Minibinder design against a bacterial nitrite reductase

A leucine set between a proline and a histidine marks one loop of the target site, which also takes in neighbouring strands and loops bearing both hydrophobic and charged side chains. The target is a bacterial nitrite reductase, possibly just one domain of it, and the binder is an 87-residue minibinder. Every structure and outcome here is a computed view of the interface, and none comes from an experiment.

Target sequence: MTMTLSGTATDTVAQPAPVWERACAVTDLEPSWGEAALVRMKQIALFLLSPSEVYAVCHRDPHTDAYVMARGIVGSRGDRPTIASPLHKEVYDLGTGECFTDPNLFLRTFQTRIVGGFIEVAV

Starting binder sequence: SLRIRLKAYILTVSEDGNPDDDVEELLEEKVFSSIDDVVDFLRELARKYPHLREPFLEIVMYAKGVPYHAVKIEENRFLIADIKVEN

The predicted pose of the binder on its target:
């Protein structure tokens, strides 16, 4: 078999598909309360903003290196939902991870979906 | 295989917003192999530090399967149960 890995449209072999993992039930979350979950050894903060709107970010606070983001304050900046660190109140876009208060800070985000009443996270 | 490091401390957050100026007062640091053992230890800390009993019990009460917490105890002061899952 001729192996032409560099010339194929299937270079996706070098970029594996995301792995979806079950984090918790939707009913485990209360609106605008964060909960921390351990998903494939990653500590992830989950925020349910409405019955169909969930966000996942790294639980590690990028500014302090403490694992506290699930206790942050949910808010908004215009139409963009935000999370403020509970410690220094740095504000991040929940969807993109961009920090509004310090351009050198970034909060890792994860894709989410709701399947059969459970929240899944792409890790 | 599972290593879970708990660092329990009091954090006084600096007024200047620079984390390098925050002040940490370490209470306990310990490694565990399970989340349940971390929760049990946090209950033990509530007894050992009676002036922090209510904050420690708040941390335990909200640990729904994965412990996390900062609990505000005064303006700019927090009880932190910083829990890191390591290799």
């Amino acid at each position: 078999m001729t192996m032409t890995l560099s010339g194929t449209a299937t270079d996706t072999v070098a970029q594996p598909a995301p792995v979806w993992e079950r984090a918790c039930a939707v009913t485990d979350l209360e609106p605008s309360w964060g909960e921390a979950a351990l998903v494939r050894m990653k500590q992830i903060a989950l925020f349910l903003l409405s019955p169909s709107e969930v966000y996942a970010v790294c639980h590690r606070d990028p500014h302090t290196d403490a694992y506290v983001m699930a206790r942050g304050i949910v808010g908004s900046r215009g139409d963009r939902p935000t999370i403020a660190s509970p410690l220094h109140k740095e504000v991040y876009d929940l969807g993109t991870g961009e920090c509004f208060t310090d351009p050198n800070l970034f909060l890792r985000t994860f894709q989410t979906r709701i399947v059969g009443g459970f929240i899944e996270v792409a890790v | 295989s599972l290593r879970i490091r708990l660092k329990a401390y009091i954090l006084t957050v600096s007024e200047d917003g620079n984390p390098d100026d925050d002040v940490e007062e370490l209470l306990e640091e310990k490694v565990f192999s399970s989340i349940d053992d971390v929760v049990d230890f946090l209950r033990e800390l509530a007894r050992k530090y009676p002036h922090l009993r209510e904050p420690f019990l708040e941390i335990v009460m909200y640990a729904k399967g994965v412990p996390y917490h900062a609990v505000k105890i005064e303006e700019n002061r927090f009880l932190i149960a910083d829990i890191k899952v390591e290799n």

The first trial is His69Leu, in the binder's third strand, where the histidine rests against the target's Arg71. Predicted binding is much stronger, and this becomes the running best. Leu69 makes no lasting target contact, so the gain has no direct explanation. Elsewhere, binder Val13 and Val66 pick up target Leu87 and Gln43 respectively, while binder Val85 leaves target Leu38. The leucine may help indirectly, by settling the binder's fold.

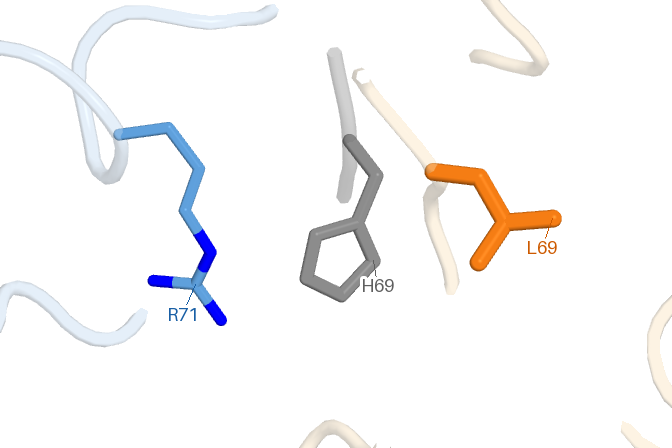
His69Leu beside target Arg71, with the old side chain in gray, the new one in orange and target residues in blue. Only one of the repeated predictions is pictured each time, with dashes for its possible hydrogen bonds; the text counts only contacts that most of the models share.

Ala63Asn + Asp82Tyr changes a loop alanine with no steady contact and a fourth-strand aspartate that touches target Tyr67 and hydrogen bonds to its backbone. Predicted binding is much weaker, and no reliable pose emerges. A bulky ring may be unable to replace the aspartate's short hydrogen bond, though either substitution could be responsible.

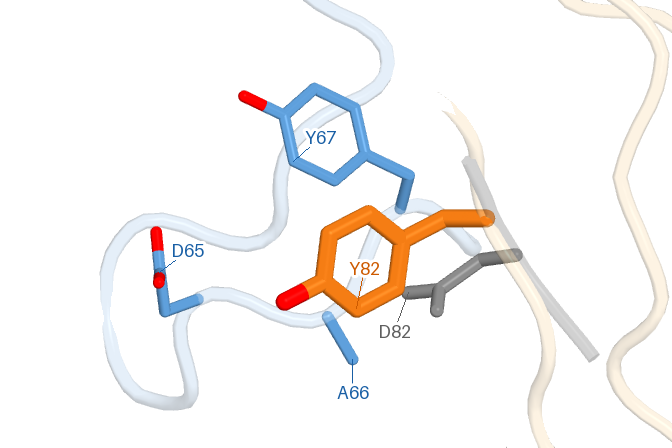
Asp82Tyr laid onto the earlier design's pose, near target Asp65, Ala66 and Tyr67.

Ile59Arg + Gly65Leu replaces a second-helix isoleucine that has no regular target partner and a loop glycine that grazes target Ala36. The pair gives stronger predicted binding and joins Leu69 in the running best. Arg59 forms a salt bridge with target Glu35, despite lying near the like charge of target Arg71, and Leu65 covers target Cys24, Ala36 and Ala37. Both the charge pairing and the added nonpolar burial could contribute.

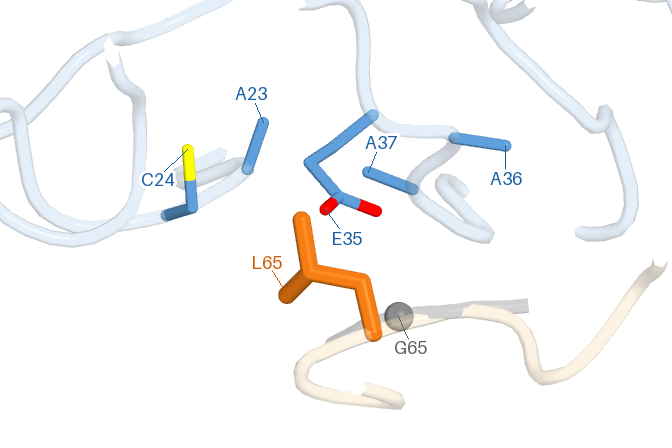
Gly65Leu among target Ala23, Cys24, Glu35, Ala36 and Ala37.

Arg59Ile returns the isoleucine in place of the arginine that pairs with target Glu35, keeping Leu65. Binding is predicted to be much weaker, with no dependable placement of the binder. Leu65 alone therefore cannot deliver the previous gain, and the salt bridge probably helps fix the binder's position.

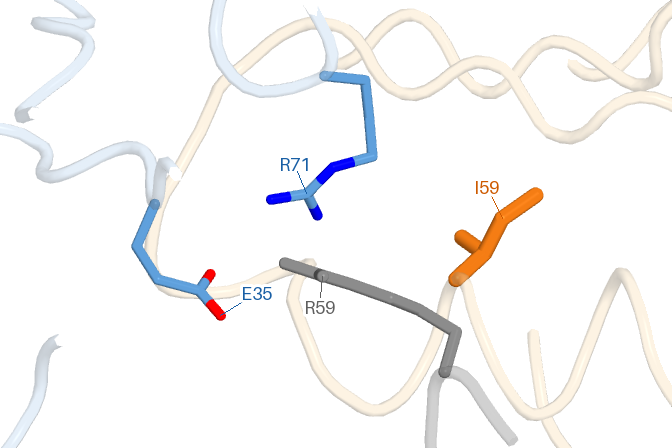
Arg59Ile laid onto the earlier design's pose, near target Glu35 and Arg71.

Arg59Thr + Tyr68Asp alters the same arginine along with a loop tyrosine that lies against target Ala36, His59, Ala70 and Arg71 and hydrogen bonds to the last. The result is much weaker predicted binding and an unresolved pose. Threonine cannot form the salt bridge, and aspartate lacks the ring's broad surface, so either loss might suffice.

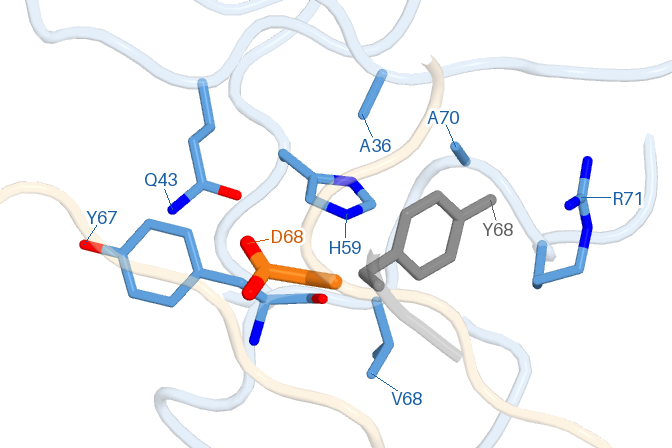
Tyr68Asp laid onto the earlier design's pose, with target Ala36, His59, Ala70 and Arg71 among the residues drawn.

Asp82Val changes only the aspartate bonded to the backbone of target Tyr67. Predicted binding becomes much weaker. Valine still touches Tyr67, but its side chain cannot hydrogen bond. Binder Lys84 also loses its salt bridge to target Asp65, and binder Tyr68 its hydrogen bond to target Arg71, suggesting that the aspartate holds the strand in a position other contacts rely on.

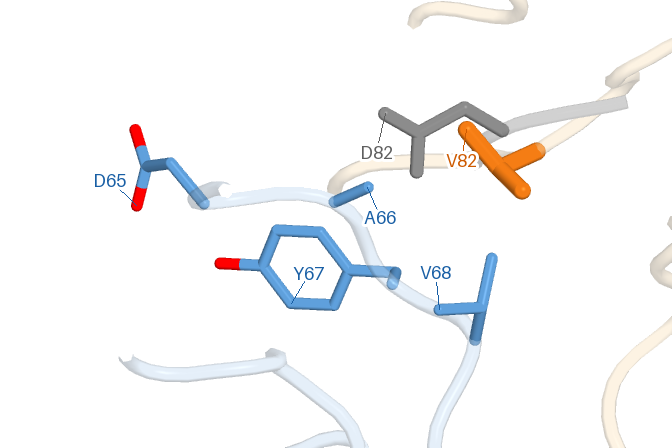
Asp82Val beside target Asp65, Ala66, Tyr67 and Val68.

Leu11Glu puts a charge in the first strand, where the leucine meets target Leu87. This variant's predicted binding is much weaker. Glu11 has no steady partner, and the binder's Lys84 salt bridge disappears, although its Arg59 reaches target Trp33. A carboxylate is costly to strip of water and probably a poor neighbour for Leu87.

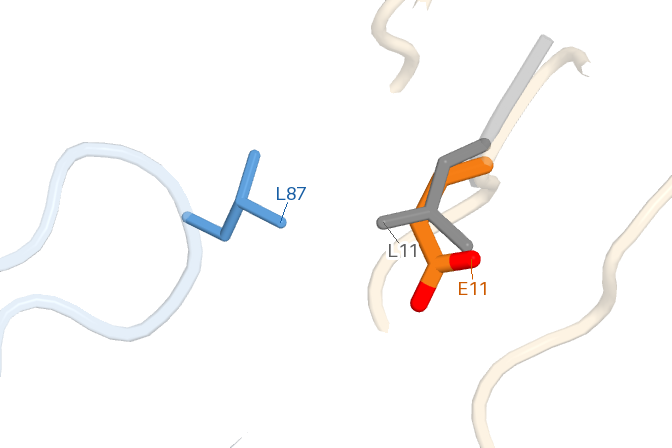
Leu11Glu next to target Leu87.

Phe78Tyr adds a hydroxyl to a fourth-strand ring that also leans on target Leu87. Predicted binding is weaker. Tyr78 keeps that contact and gains a hydrogen bond to target Lys89, so the contacts do not account for the decline. Perhaps the bond fails to repay the cost of partly burying the hydroxyl.

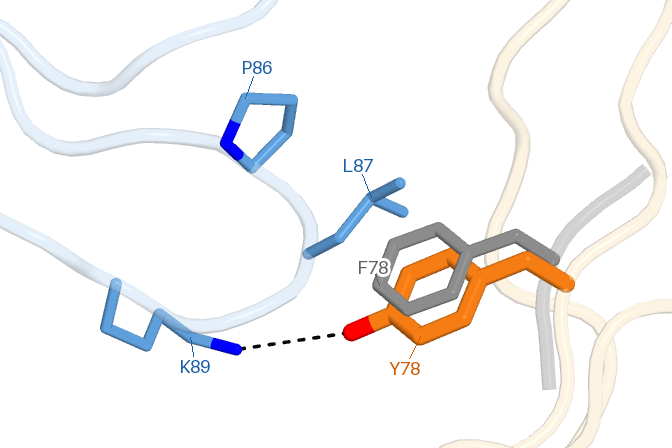
Phe78Tyr with target Pro86, Leu87 and Lys89.

Ile80Asn, further along that strand, replaces a side chain nestled against target Val68 and Leu87. Much weaker binding is predicted. Asn80 only brushes these two and target Ala66, while binder Leu2 loses target Met41 and the Lys84 salt bridge breaks. The polar amide likely leaves this hydrophobic patch poorly filled.

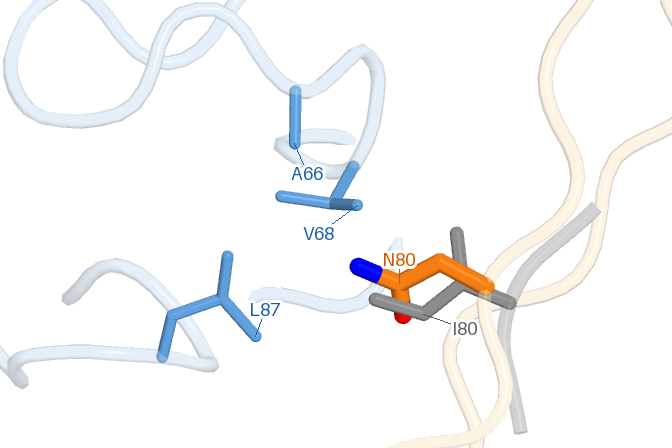
Ile80Asn facing target Ala66, Val68 and Leu87.

Leu65Pro + Phe78Arg changes the leucine over target Cys24, Ala36 and Ala37 and the ring on target Leu87. Together they make predicted binding much weaker. Pro65 hardly reaches the alanines, and Arg78 trades Leu87 for a hydrogen bond to the backbone of target Pro86. New backbone bonds to target Gly34 and Leu38 appear, but seemingly cannot offset the loss of nonpolar contact in two places.

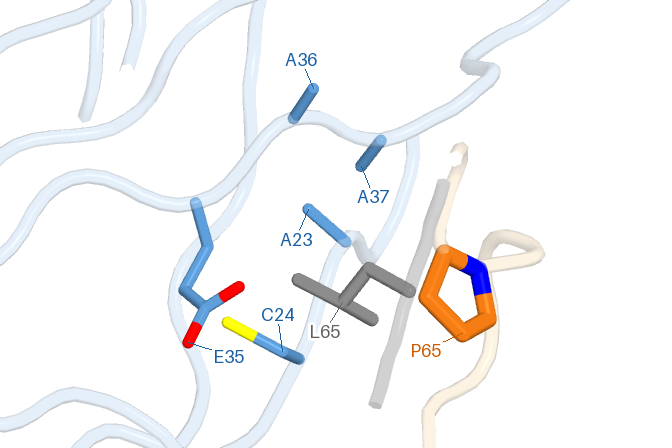
Leu65Pro near target Ala23, Cys24, Glu35, Ala36 and Ala37.

Phe78Met swaps the ring on target Leu87 for a flexible hydrophobic chain. Predicted binding again turns out much weaker. Met78 still meets Leu87, but binder Asp22 no longer lies snugly against target His88, and binder Lys72 approaches the like charge of target Lys89. Hydrophobicity alone seems insufficient here, and a rigid, flat ring may be what seats this region.

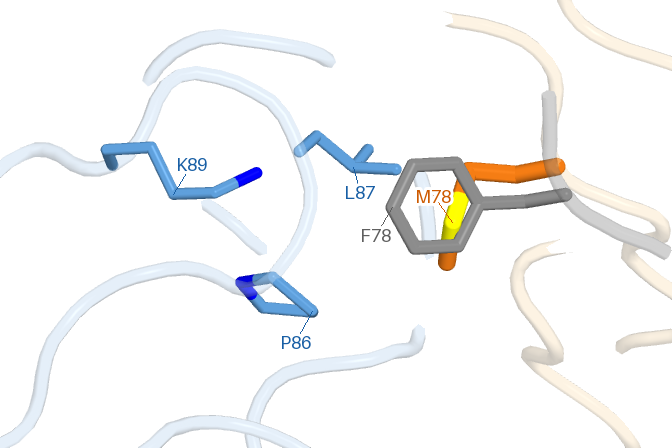
Phe78Met with target Pro86, Leu87 and Lys89.

Pro19Asp + Val66Ser alters two binder loops. The proline touches target His63, Thr64 and His88, while the valine contacts target Ala36, Ala37 and Leu38 and shares a backbone hydrogen bond with Ala36. Predicted binding is much weaker, and the binder finds no convincing pose. Both substitutions make a nonpolar contact polar and may loosen a loop, but their effects cannot be separated.

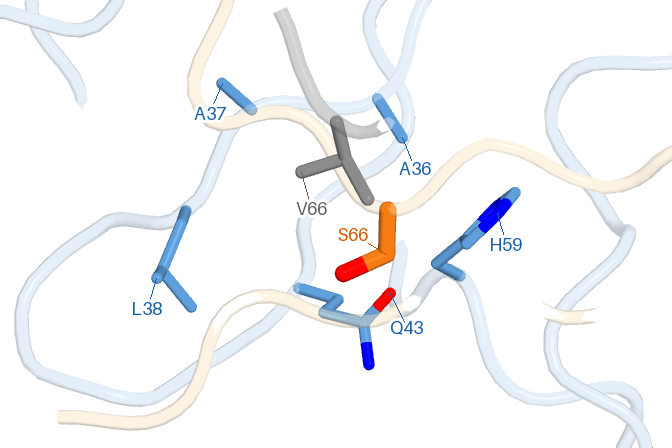
Val66Ser laid onto the earlier design's pose, near target Ala36, Ala37, Leu38, Gln43 and His59.

Lys84Leu replaces the fourth-strand lysine that pairs with target Asp65 and lies along target Tyr67. The change leaves predicted binding much weaker. Leu84 merely skims target Gln43 and Tyr67. Lysine probably suits this spot because its long chain can cover the ring while its tip reaches the carboxylate.

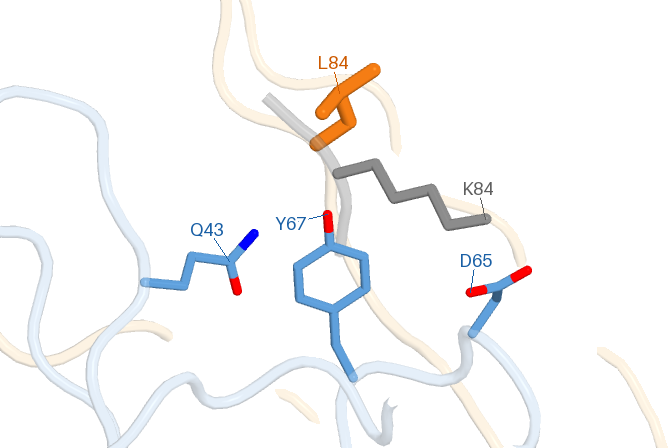
Lys84Leu beside target Gln43, Asp65 and Tyr67.

Leu65Tyr + Ile83Arg enlarges the leucine on target Cys24, Ala36 and Ala37, and changes a fourth-strand isoleucine whose backbone hydrogen bonds to target Gln43. Binding is predicted to be much weaker, with no trustworthy pose. Tyrosine may crowd the leucine's niche, or arginine may disturb the strand.

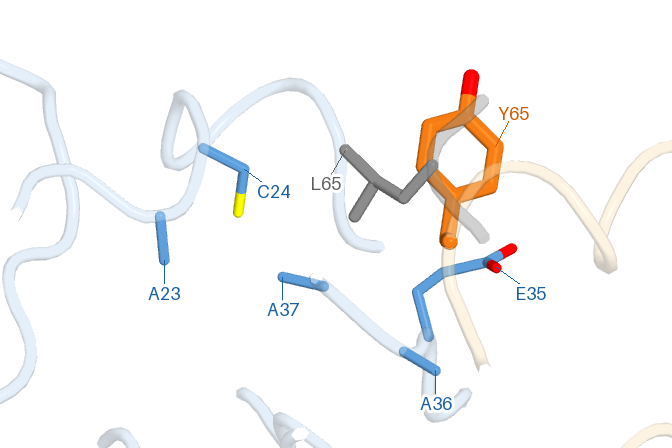
Leu65Tyr laid onto the earlier design's pose, near target Cys24, Ala36 and Ala37.

Asp22Asn + Tyr68Lys neutralizes a loop aspartate hydrogen bonded to target His88 and replaces the ring contacting target Ala36, His59, Ala70 and Arg71. Predicted binding comes out much weaker, and the pose is uncertain. Lysine gives up the ring's surface and could bring positive charge near Arg71, though Asn22 may share the blame.

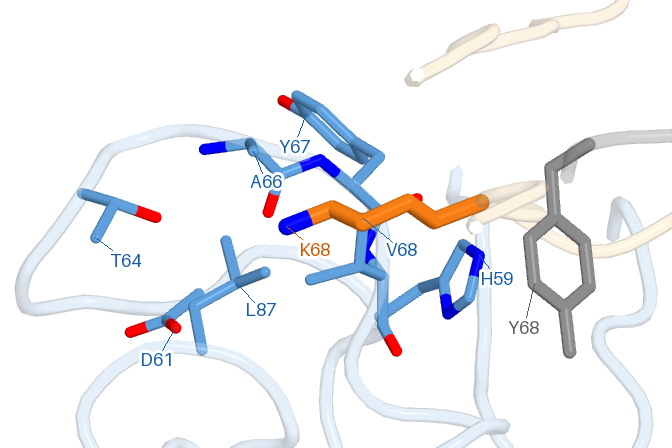
Tyr68Lys laid onto the earlier design's pose, with target His59, Tyr67, Val68 and Leu87 among the residues drawn.

Ile83Arg now comes alone, at the residue whose backbone bonds to target Gln43. Predicted binding is much weaker. Arg83 keeps that bond and adds contact with Gln43, but binder Lys84 loses target Asp65 and Tyr67, and binder Leu2 loses target Met41. The branched isoleucine may support the strand's shape. Since a pose survives here, Tyr65 probably contributed to its loss in the earlier pairing.

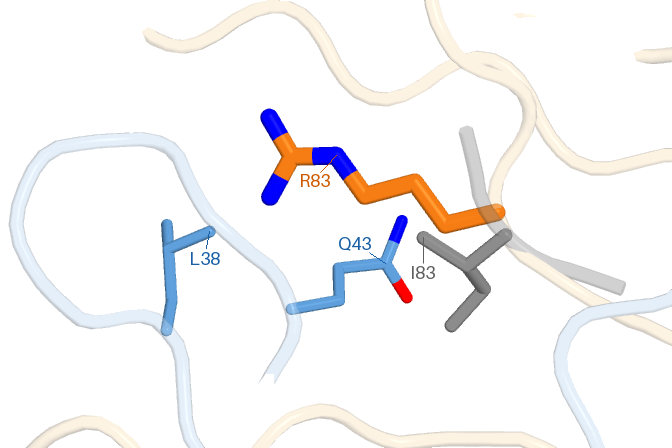
Ile83Arg near target Leu38 and Gln43.

Val85Thr exchanges a methyl for a hydroxyl at the end of the fourth strand, where valine touches target Met41. Small as the change is, predicted binding is much weaker. Thr85 still touches Met41, and the contacts leave the size of the drop unexplained. A hydroxyl may be unwelcome in these largely nonpolar surroundings.

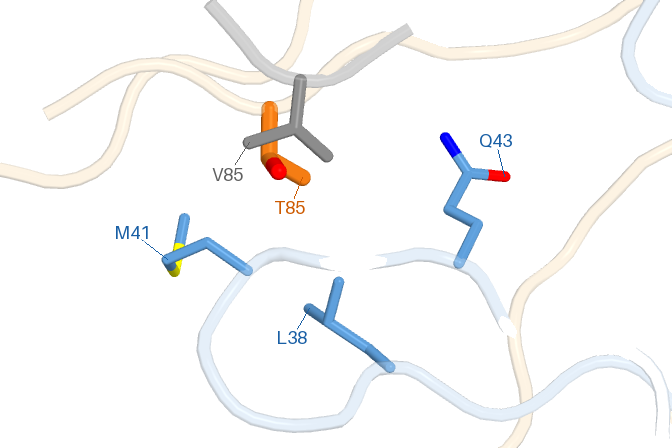
Val85Thr with target Leu38, Met41 and Gln43.

Phe78Trp + Lys84Glu enlarges the ring on target Leu87 and reverses the charge of the lysine that meets target Asp65 and Tyr67. The pair has weaker predicted binding. Trp78 spans target Pro86 and Leu87, while Glu84 loses both partners and only grazes target Gln43. The decline is milder than with Lys84Leu, so the larger ring may partly compensate, but neither substitution is tested alone.

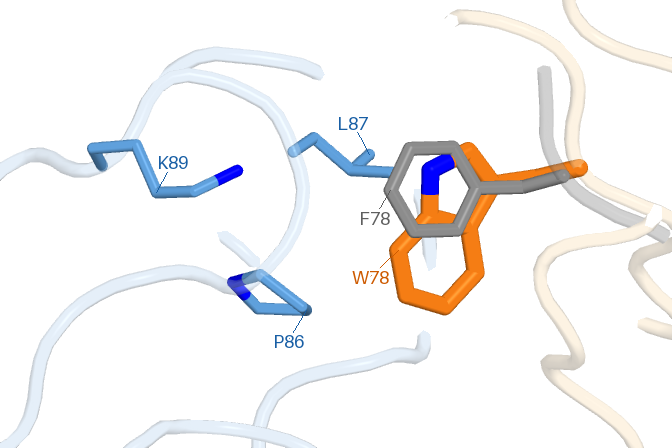
Phe78Trp with target Pro86, Leu87 and Lys89.

The best design overall is His69Leu + Ile59Arg + Gly65Leu, with a confidently modelled interface and much stronger predicted binding than the start.

Final binder sequence: SLRIRLKAYILTVSEDGNPDDDVEELLEEKVFSSIDDVVDFLRELARKYPHLREPFLERVMYAKLVPYLAVKIEENRFLIADIKVEN

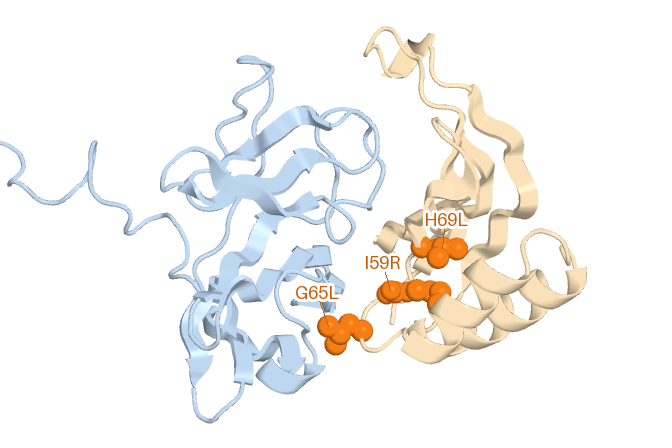
The final complex, with the target in pale blue, the binder in pale orange and side chains that differ from the start as orange spheres.

For this target, the predictions favor hydrophobic cover around its Leu87, supplied by binder Leu11, Ile80 and an aromatic ring at position 78, best as phenylalanine. They favor binder Arg59 opposite target Glu35, Asp82 on the backbone of target Tyr67, and Lys84 reaching target Asp65. Binder Ile83 and Val85 are best kept branched and nonpolar, and leucine is preferred to histidine at binder position 69 even without a direct contact.

On less direct evidence, since they change only in pairs, the predictions also favor binder Leu65 and Val66 over target Ala36 and Ala37, binder Tyr68 against target His59 and Arg71, and binder Pro19 and Asp22 at target His88. The changes to avoid are putting polar or charged groups on the hydrophobic patches, removing the charged anchors, and counting on an extra hydrogen bond to improve a position that already fits.